# Nanobody design against a PsbP C-terminal domain-containing protein

The target was a PsbP C-terminal domain-containing protein from unclassified Acidobacteriota.

Target sequence: MRRPVALAVVLLTLAVSASAKEYQSSFGFTVDIPDNWLALTKLAIEENPALAGAPGANVGTLDPKVLQDLKAKVENGDFEMFFDRATSDAAFADNINVRVGQGKIPGTPDETKAKCTAYAQALAKFAKRTLAVAPCETRTVGALPMFYVEYEGFVAGTVTMQYQVARPDGKLIFLTATCKRASLDKFRPDFEAIVKSIRFS

Starting nanobody, numbered sequentially along the chain: QVQLVESGGGLVQVGGSLRLSCVVSGSDYDLFPIGWYRQAPGKRREMVADILNNGYTKYAGSVKGRFTISRDNAKKTSYLQMNNVKPEDTGVYYCRLVEGDDYWGQGTQVTVSS

Modelled complex:
Amino acid sequence: MRRPVALAVVLLTLAVSASAKEYQSSFGFTVDIPDNWLALTKLAIEENPALAGAPGANVGTLDPKVLQDLKAKVENGDFEMFFDRATSDAAFADNINVRVGQGKIPGTPDETKAKCTAYAQALAKFAKRTLAVAPCETRTVGALPMFYVEYEGFVAGTVTMQYQVARPDGKLIFLTATCKRASLDKFRPDFEAIVKSIRFS
Amino acid sequence: QVQLVESGGGLVQVGGSLRLSCVVSGSDYDLFPIGWYRQAPGKRREMVADILNNGYTKYAGSVKGRFTISRDNAKKTSYLQMNNVKPEDTGVYYCRLVEGDDYWGQGTQVTVSS
């Protein structure tokens, strides 16, 4: 009687946890950014000056001339950008941009409705056509009230998702994600996790 | 009450540069698109550049690659950087904010000398 030696191939799927790094924004918040994302921020350029001088290197498929223009705007403090290197390609660089501005998070359903109506009208005038705008609502993300709007991206085949959140000083942080619709199933959970990680300290 | 005040216009030589500014007050500036339009004598007002609160931009074909629109939301200010100007860039430049209605500044004159 020969016992079959079952070679148990233990497939150790090392679940490569999508690990995230804490990032200190120059706009007065902290956020967790997945390691496979690229930060194009004033602080990132200061910590690695070669990033400012290297055409195309850490953003995948972006045209070097476009990348150089974005770096100049980031150095001016106009915004911060984050790119999903896994989903970006030659057609579009899936990204989040961050800006600071003025405004208020709606405190009532009527205020939410009014803001959504005004924003949809402004988008239509800008695009010179009606855009699909939904959802448009106030959400609670973690402990924070946020305004959320989602609309057809201006680049064909993309979608734009924007959160607005109040800083303690009353200014708003605008986090605007645009990704290819084909990327959305992967990109949206990452974006939602990033937004949920926002904190002020 | 929404107000828009342009500045930075003037005389500039062909091939030169000029930076226009538009300061906005009395609005939720940061939600809404802002843009620059121009009107040459005897012509209709035309779009030059527009920018959304998320930084997405549009340009007229005649200025693409030469002009750059930007916005500083913290200062409620839009900028139009005009490089390599041409005689056809002469006109009155207006900023525009779209917040339900359209709001316009009074304009700033740009004159390109040959």

All structures and effects on binding described here were computed, and none has been tested by experiment.

## 1. D50V

The first candidate replaced the binder's Asp50, a CDR2 residue lying against target Phe126, with valine. It ranked far worse than the starting design. The complex could not be modeled reliably, so the contacts offered no explanation. Valine might seem a natural partner for an aromatic ring, but the carboxylate may have had a role that a branched hydrocarbon could not fill.

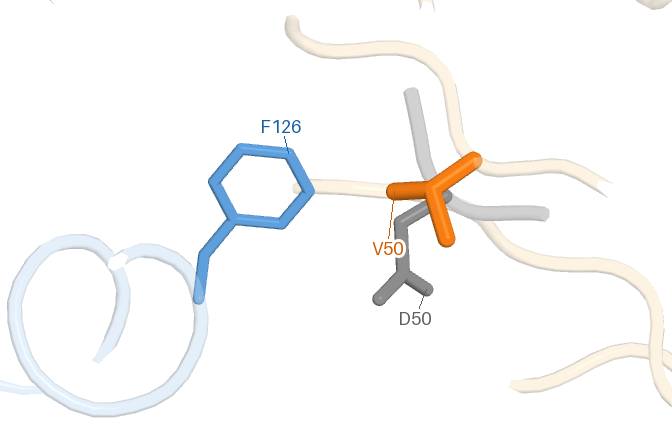
D50V beside target Phe126, with the old side chain in gray, the new one in orange and target residues in blue. In every panel, a dashed line is a polar contact in that particular model; some don't hold up in repeat predictions, and the text doesn't count them.

## 2. D50N

D50N gave the same neighbor of target Phe126 an amide, keeping roughly its shape while removing its charge. Predicted binding was reduced relative to the starting design, though less severely than with valine. The binding mode was again uncertain. Together, the two results suggested that both the polar shape and the charge of Asp50 mattered.

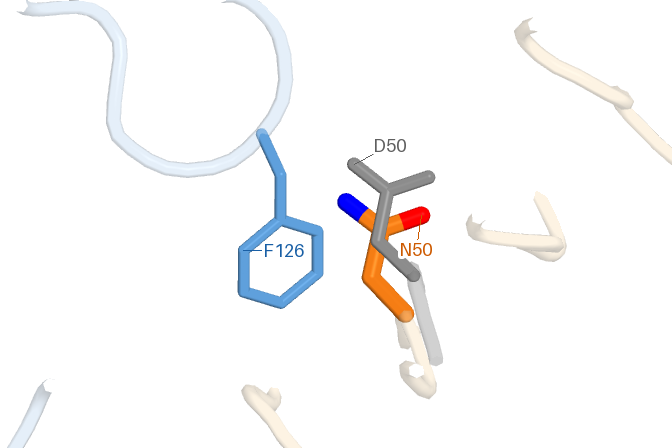
D50N near target Phe126.

## 3. L52G

The binder's Leu52, also in CDR2, nestled against target Leu123, Phe126 and Phe154, and L52G removed its side chain. This was predicted to be very harmful, and the starting design remained the running best. No dependable placement of the binder emerged. Glycine probably left the hydrophobic patch uncovered and may also have loosened the loop.

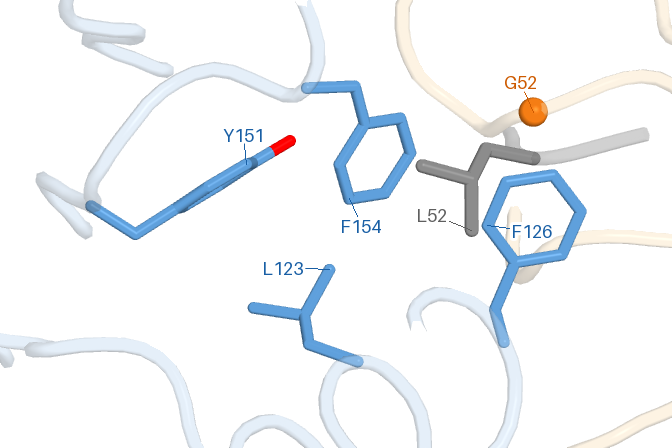
L52G among target Leu123, Phe126, Tyr151 and Phe154.

## 4. N53D

In CDR2, the binder's Asn53 hydrogen-bonded to target Arg99 through its backbone, made another hydrogen bond to Gln162 and rested against Phe174. Its replacement with aspartate ranked better, and N53D was carried forward in the new running best.

Asp53 kept those hydrogen bonds, added one to target Tyr119, and lay against Arg99, forming a salt bridge with it. The Phe174 contact dropped away. A carboxylate probably suited this spot because the target surrounded it with hydrogen-bond donors and a positive charge.

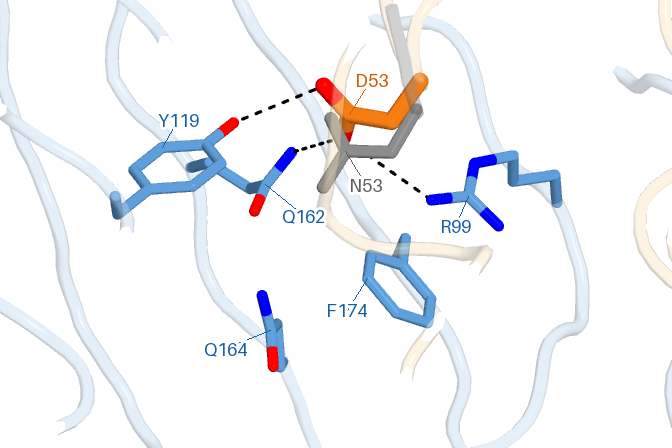
N53D with target Arg99, Tyr119, Gln162, Gln164 and Phe174.

## 5. D50V

Valine was tried again at binder position 50, where aspartate still contacted target Phe126, this time with Asp53 in place. The candidate was expected to be a much weaker binder than the running best. As before, no trustworthy complex was obtained, and the improvement at position 53 evidently did not compensate for losing Asp50.

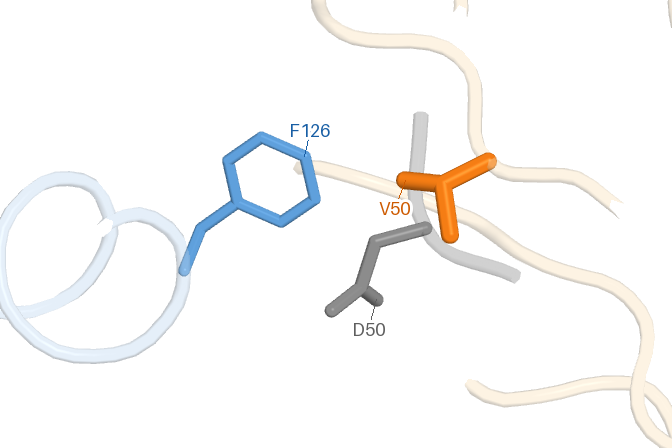
D50V next to target Phe126.

## 6. K58W

The binder's Lys58, at the end of CDR2, lay along target Phe126 and hydrogen-bonded to its backbone. With tryptophan in its place, predicted binding was sharply reduced from that of the running best. The binder's position became unclear. A rigid indole probably could not imitate a flexible chain that both covered the ring and delivered a donor to the backbone.

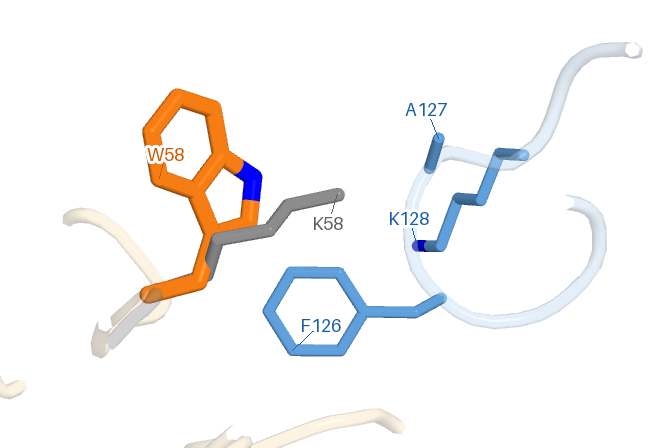
K58W, with the variant laid onto the earlier design's pose, beside target Phe126, Ala127 and Lys128.

## 7. D30W

D30W altered CDR1, where the binder's Asp30 contacted target Gly101, Gln102 and Phe174. Asp30 also hydrogen-bonded to the backbone of Gln102 and, through its own backbone, to Arg99. Predicted binding was essentially unchanged, and the replacement was not kept.

Trp30 only grazed target Gln102 and Phe174, and the salt bridge between binder Asp53 and target Arg99 disappeared. The contacts did not explain why these losses cost so little, but the result suggested that none was indispensable.

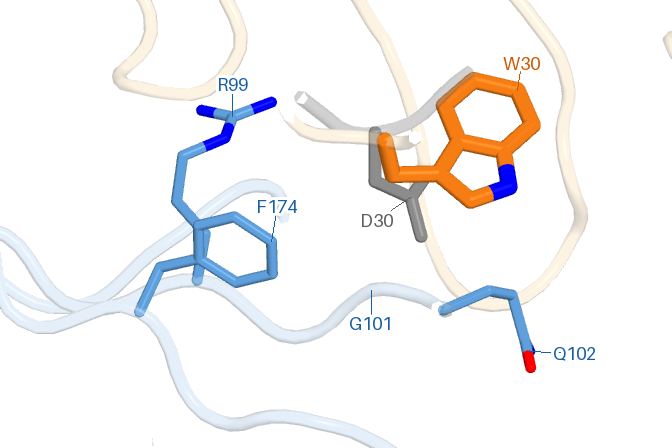
D30W with target Arg99, Gly101, Gln102 and Phe174.

## 8. K58R

K58R preserved the positive charge of the binder lysine that contacted target Phe126 and bonded to its backbone. It ranked worse than the running best, although by less than tryptophan had. The model was too uncertain to assign new contacts. Charge alone was apparently insufficient, and lysine's particular reach and compact tip may have fitted better than a broad guanidinium group.

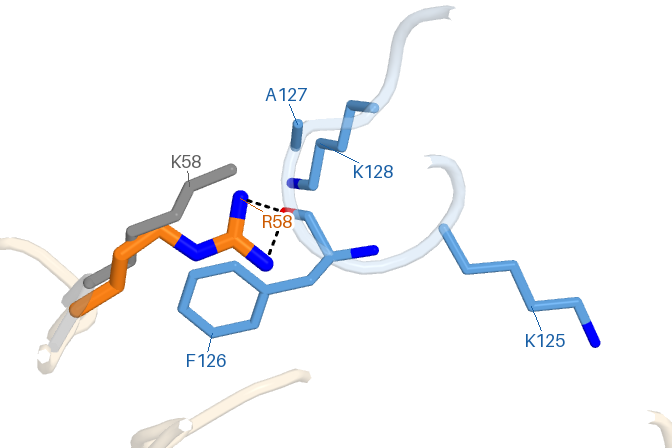
K58R near target Lys125, Phe126, Ala127 and Lys128.

## 9. D53F

Phenylalanine replaced the binder's Asp53, which had a salt bridge and a backbone hydrogen bond with target Arg99, as well as hydrogen bonds to Tyr119 and Gln162. This candidate ranked far below the running best and had no well-defined binding mode. The ring probably crowded the site while offering nothing to its polar groups.

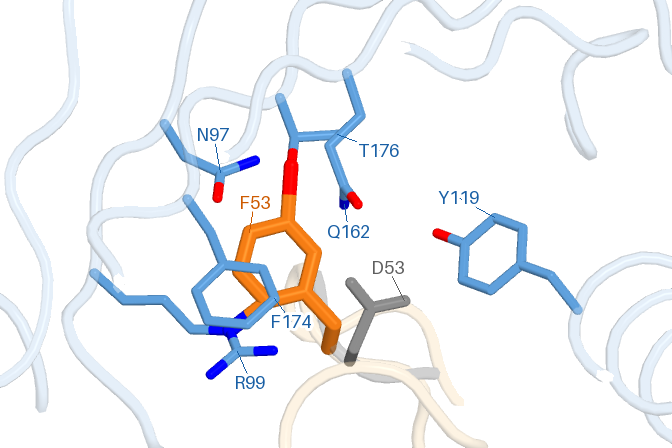
D53F amid target Asn97, Arg99, Tyr119, Gln162, Phe174 and Thr176.

## 10. D53G

D53G removed the same binder side chain from among target Arg99, Tyr119 and Gln162. It was expected to give a far weaker binder than the running best. Here too the complex was poorly determined. Since glycine adds no bulk, crowding could not be the whole story at this position, and the lost polar interactions were a likely cause.

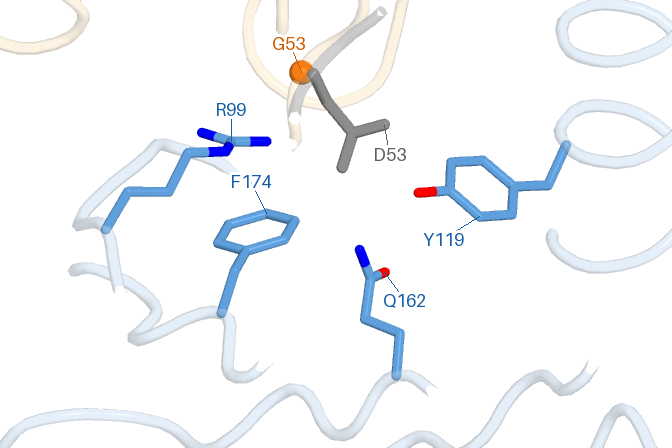
D53G with target Arg99, Tyr119, Gln162 and Phe174.

## 11. L52N

The binder's Leu52, in contact with target Leu123, Phe126 and Phe154, was exchanged for asparagine, which is similarly branched but polar. The replacement was predicted to be harmful compared with the running best, though less so than glycine. New contacts could not be established. Asparagine may have filled some of the space, but burying an amide against nonpolar side chains is usually costly.

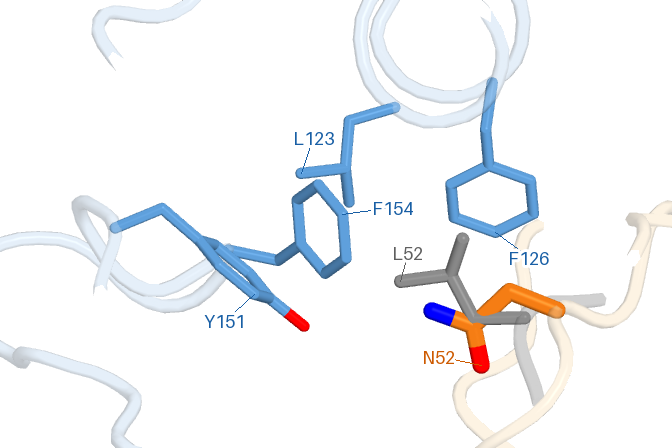
L52N beside target Leu123, Phe126, Tyr151 and Phe154.

## 12. Y29S

The binder's Tyr29 in CDR1 had no persistent contact with the target, and Y29S shortened it to serine. Predicted binding improved, making N53D+Y29S the running best.

Ser29 itself only brushed target Gln102 and Gly103, but the neighboring binder residue Asp28 gained a hydrogen bond between its backbone and that of Gly103. The benefit was probably indirect, with removal of the large ring letting CDR1 settle against the target loop.

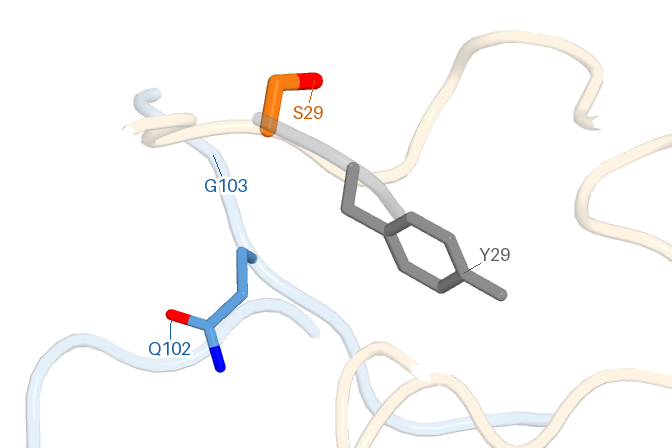
Y29S, with the old binder laid onto the new pose, near target Gln102 and Gly103.

## 13. I51W

Tryptophan was introduced at the binder's Ile51, a CDR2 residue with only a glancing contact to target Phe126. The candidate ranked much worse than the running best, and no reliable model of the complex was available to explain why. In nanobodies this residue usually points into the domain's core, so the extra bulk may have displaced Asp50 and Leu52 on either side.

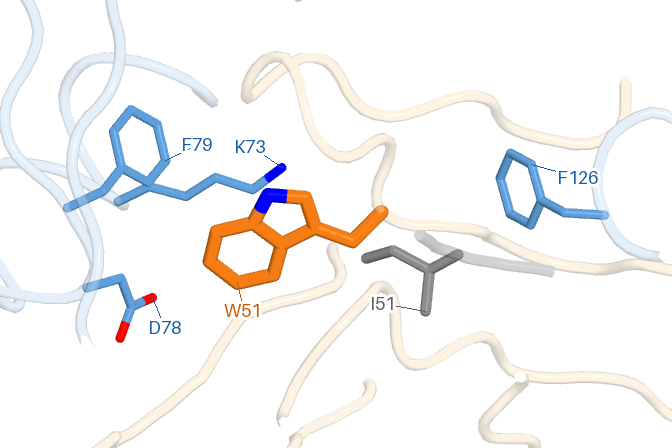
I51W with target Lys73, Asp78, Phe79 and Phe126.

## 14. P33L

In CDR1, the binder's Pro33 sat against Ala122 and Phe126 on a target helix. With leucine there, the candidate was expected to be a much stronger binder, and P33L joined N53D+Y29S in the running best.

Leu33 kept both contacts and also reached target Lys125. The rest of CDR1 changed partners as well. Binder Asp28 traded its backbone bond to target Gly103 for close contact and a salt bridge with Lys104. Binder Asp30 left target Gly101 and the Gln102 backbone and formed a salt bridge with Lys115. Leucine probably covered the helix more fully, while removing proline's backbone constraint may have let the loop rearrange. The two effects could not be separated.

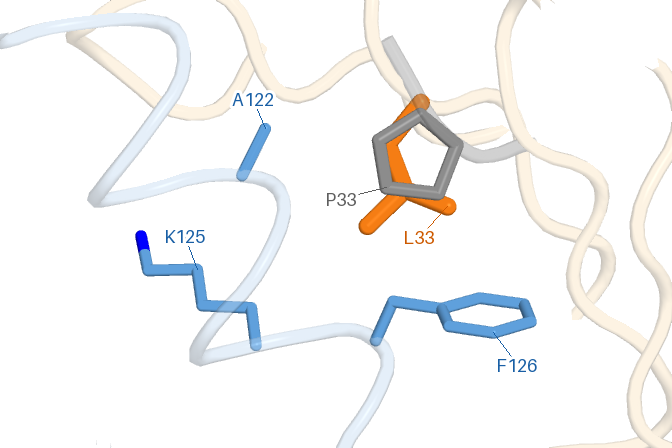
P33L against target Ala122, Lys125 and Phe126.

## 15. D53T

In the running best, the binder's Asp53 now lay against target Tyr119 and Phe174 and hydrogen-bonded to Tyr119, without its earlier salt bridge. Replacing it with threonine reduced predicted binding, so aspartate stayed.

Thr53 still contacted both rings but lost the hydrogen bond. Binder Asn54 also lost contact with target Thr176, and framework Asn73 with target Val100 and Gln102, while binder Asp30 gained a contact with target Gly103. Threonine's shorter, branched side chain probably could not present an acceptor where Tyr119 needed one.

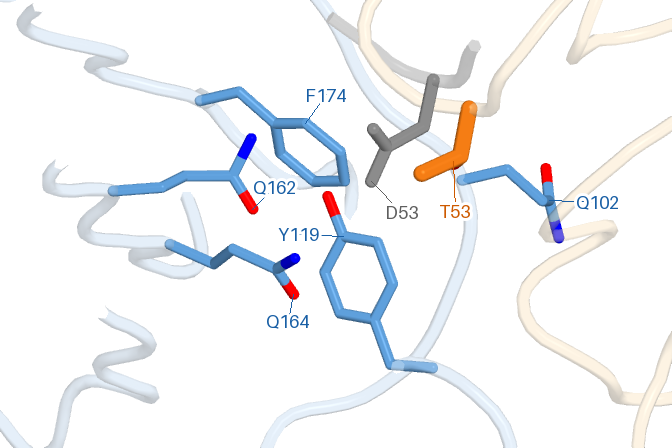
D53T with target Gln102, Tyr119, Gln162, Gln164 and Phe174.

## 16. G55S

G55S added a small side chain in the binder's CDR2 turn, where Gly55 made only slight contact with target Lys73 and Arg99. It ranked worse than the running best and was not retained.

Ser55 just skimmed target Asn97, and the other contact changes appeared in CDR1. Binder Asp30 gained a hydrogen bond to target Tyr119 and contact with Phe174, but binder Leu31 left target Gln102, and binder Phe32 exchanged target Lys115 and Ala118 for Leu123. Glycine may have allowed a turn geometry that serine strained, shifting how the whole binder sat.

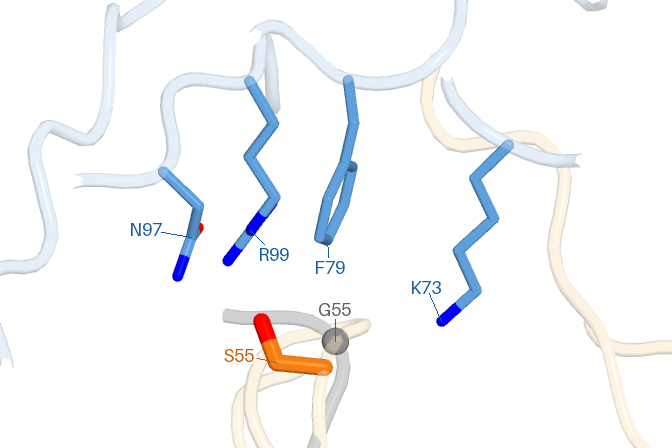
G55S near target Lys73, Phe79, Asn97 and Arg99.

## The resulting design

The best design overall carried Y29S+P33L+N53D. It ranked far better than the start, and its interface was predicted with confidence.

Its sequence: QVQLVESGGGLVQVGGSLRLSCVVSGSDSDLFLIGWYRQAPGKRREMVADILDNGYTKYAGSVKGRFTISRDNAKKTSYLQMNNVKPEDTGVYYCRLVEGDDYWGQGTQVTVSS

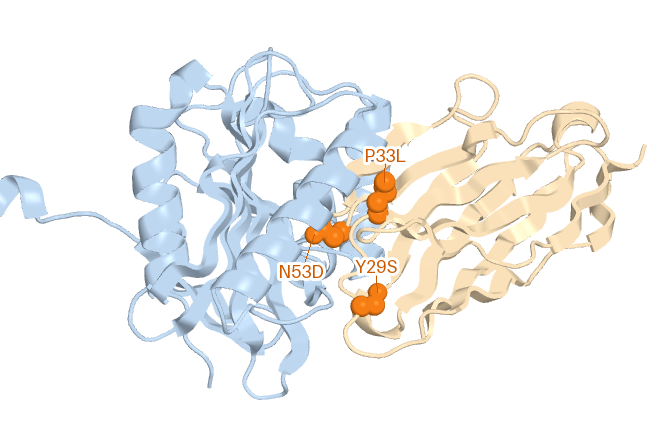
The whole final complex, with the target in pale blue, the binder in pale orange and the side chains that differ from the start as orange spheres.

## What the predictions favor

The predictions favored a binder built around target Phe126 and the adjoining helix face, with leucines at binder positions 33 and 52 providing nonpolar cover. Binder Phe32, Tyr56 and Val98 extended that surface, though they were never varied. Beside Phe126, Asp50 and Lys58 were preferred even to their close chemical relatives.

At binder position 53, the models favored a small hydrogen-bond acceptor facing target Tyr119, with aspartate the best of those tried. Acidic binder residues also met the target's lysines around the edge: Asp28 with Lys104, Asp30 with Lys115 and Asp102 with Lys125. These pairs were not tested individually, and position 30 had tolerated tryptophan before its pair formed.

Loop shape appeared to matter too, with a small residue favored at binder position 29 and glycine at 55. The predictions argued against bulky aromatics at binder positions 51, 53 and 58, against removing the side chain at 52 or 53, against a polar residue at 52, and against giving up the carboxylate at 50.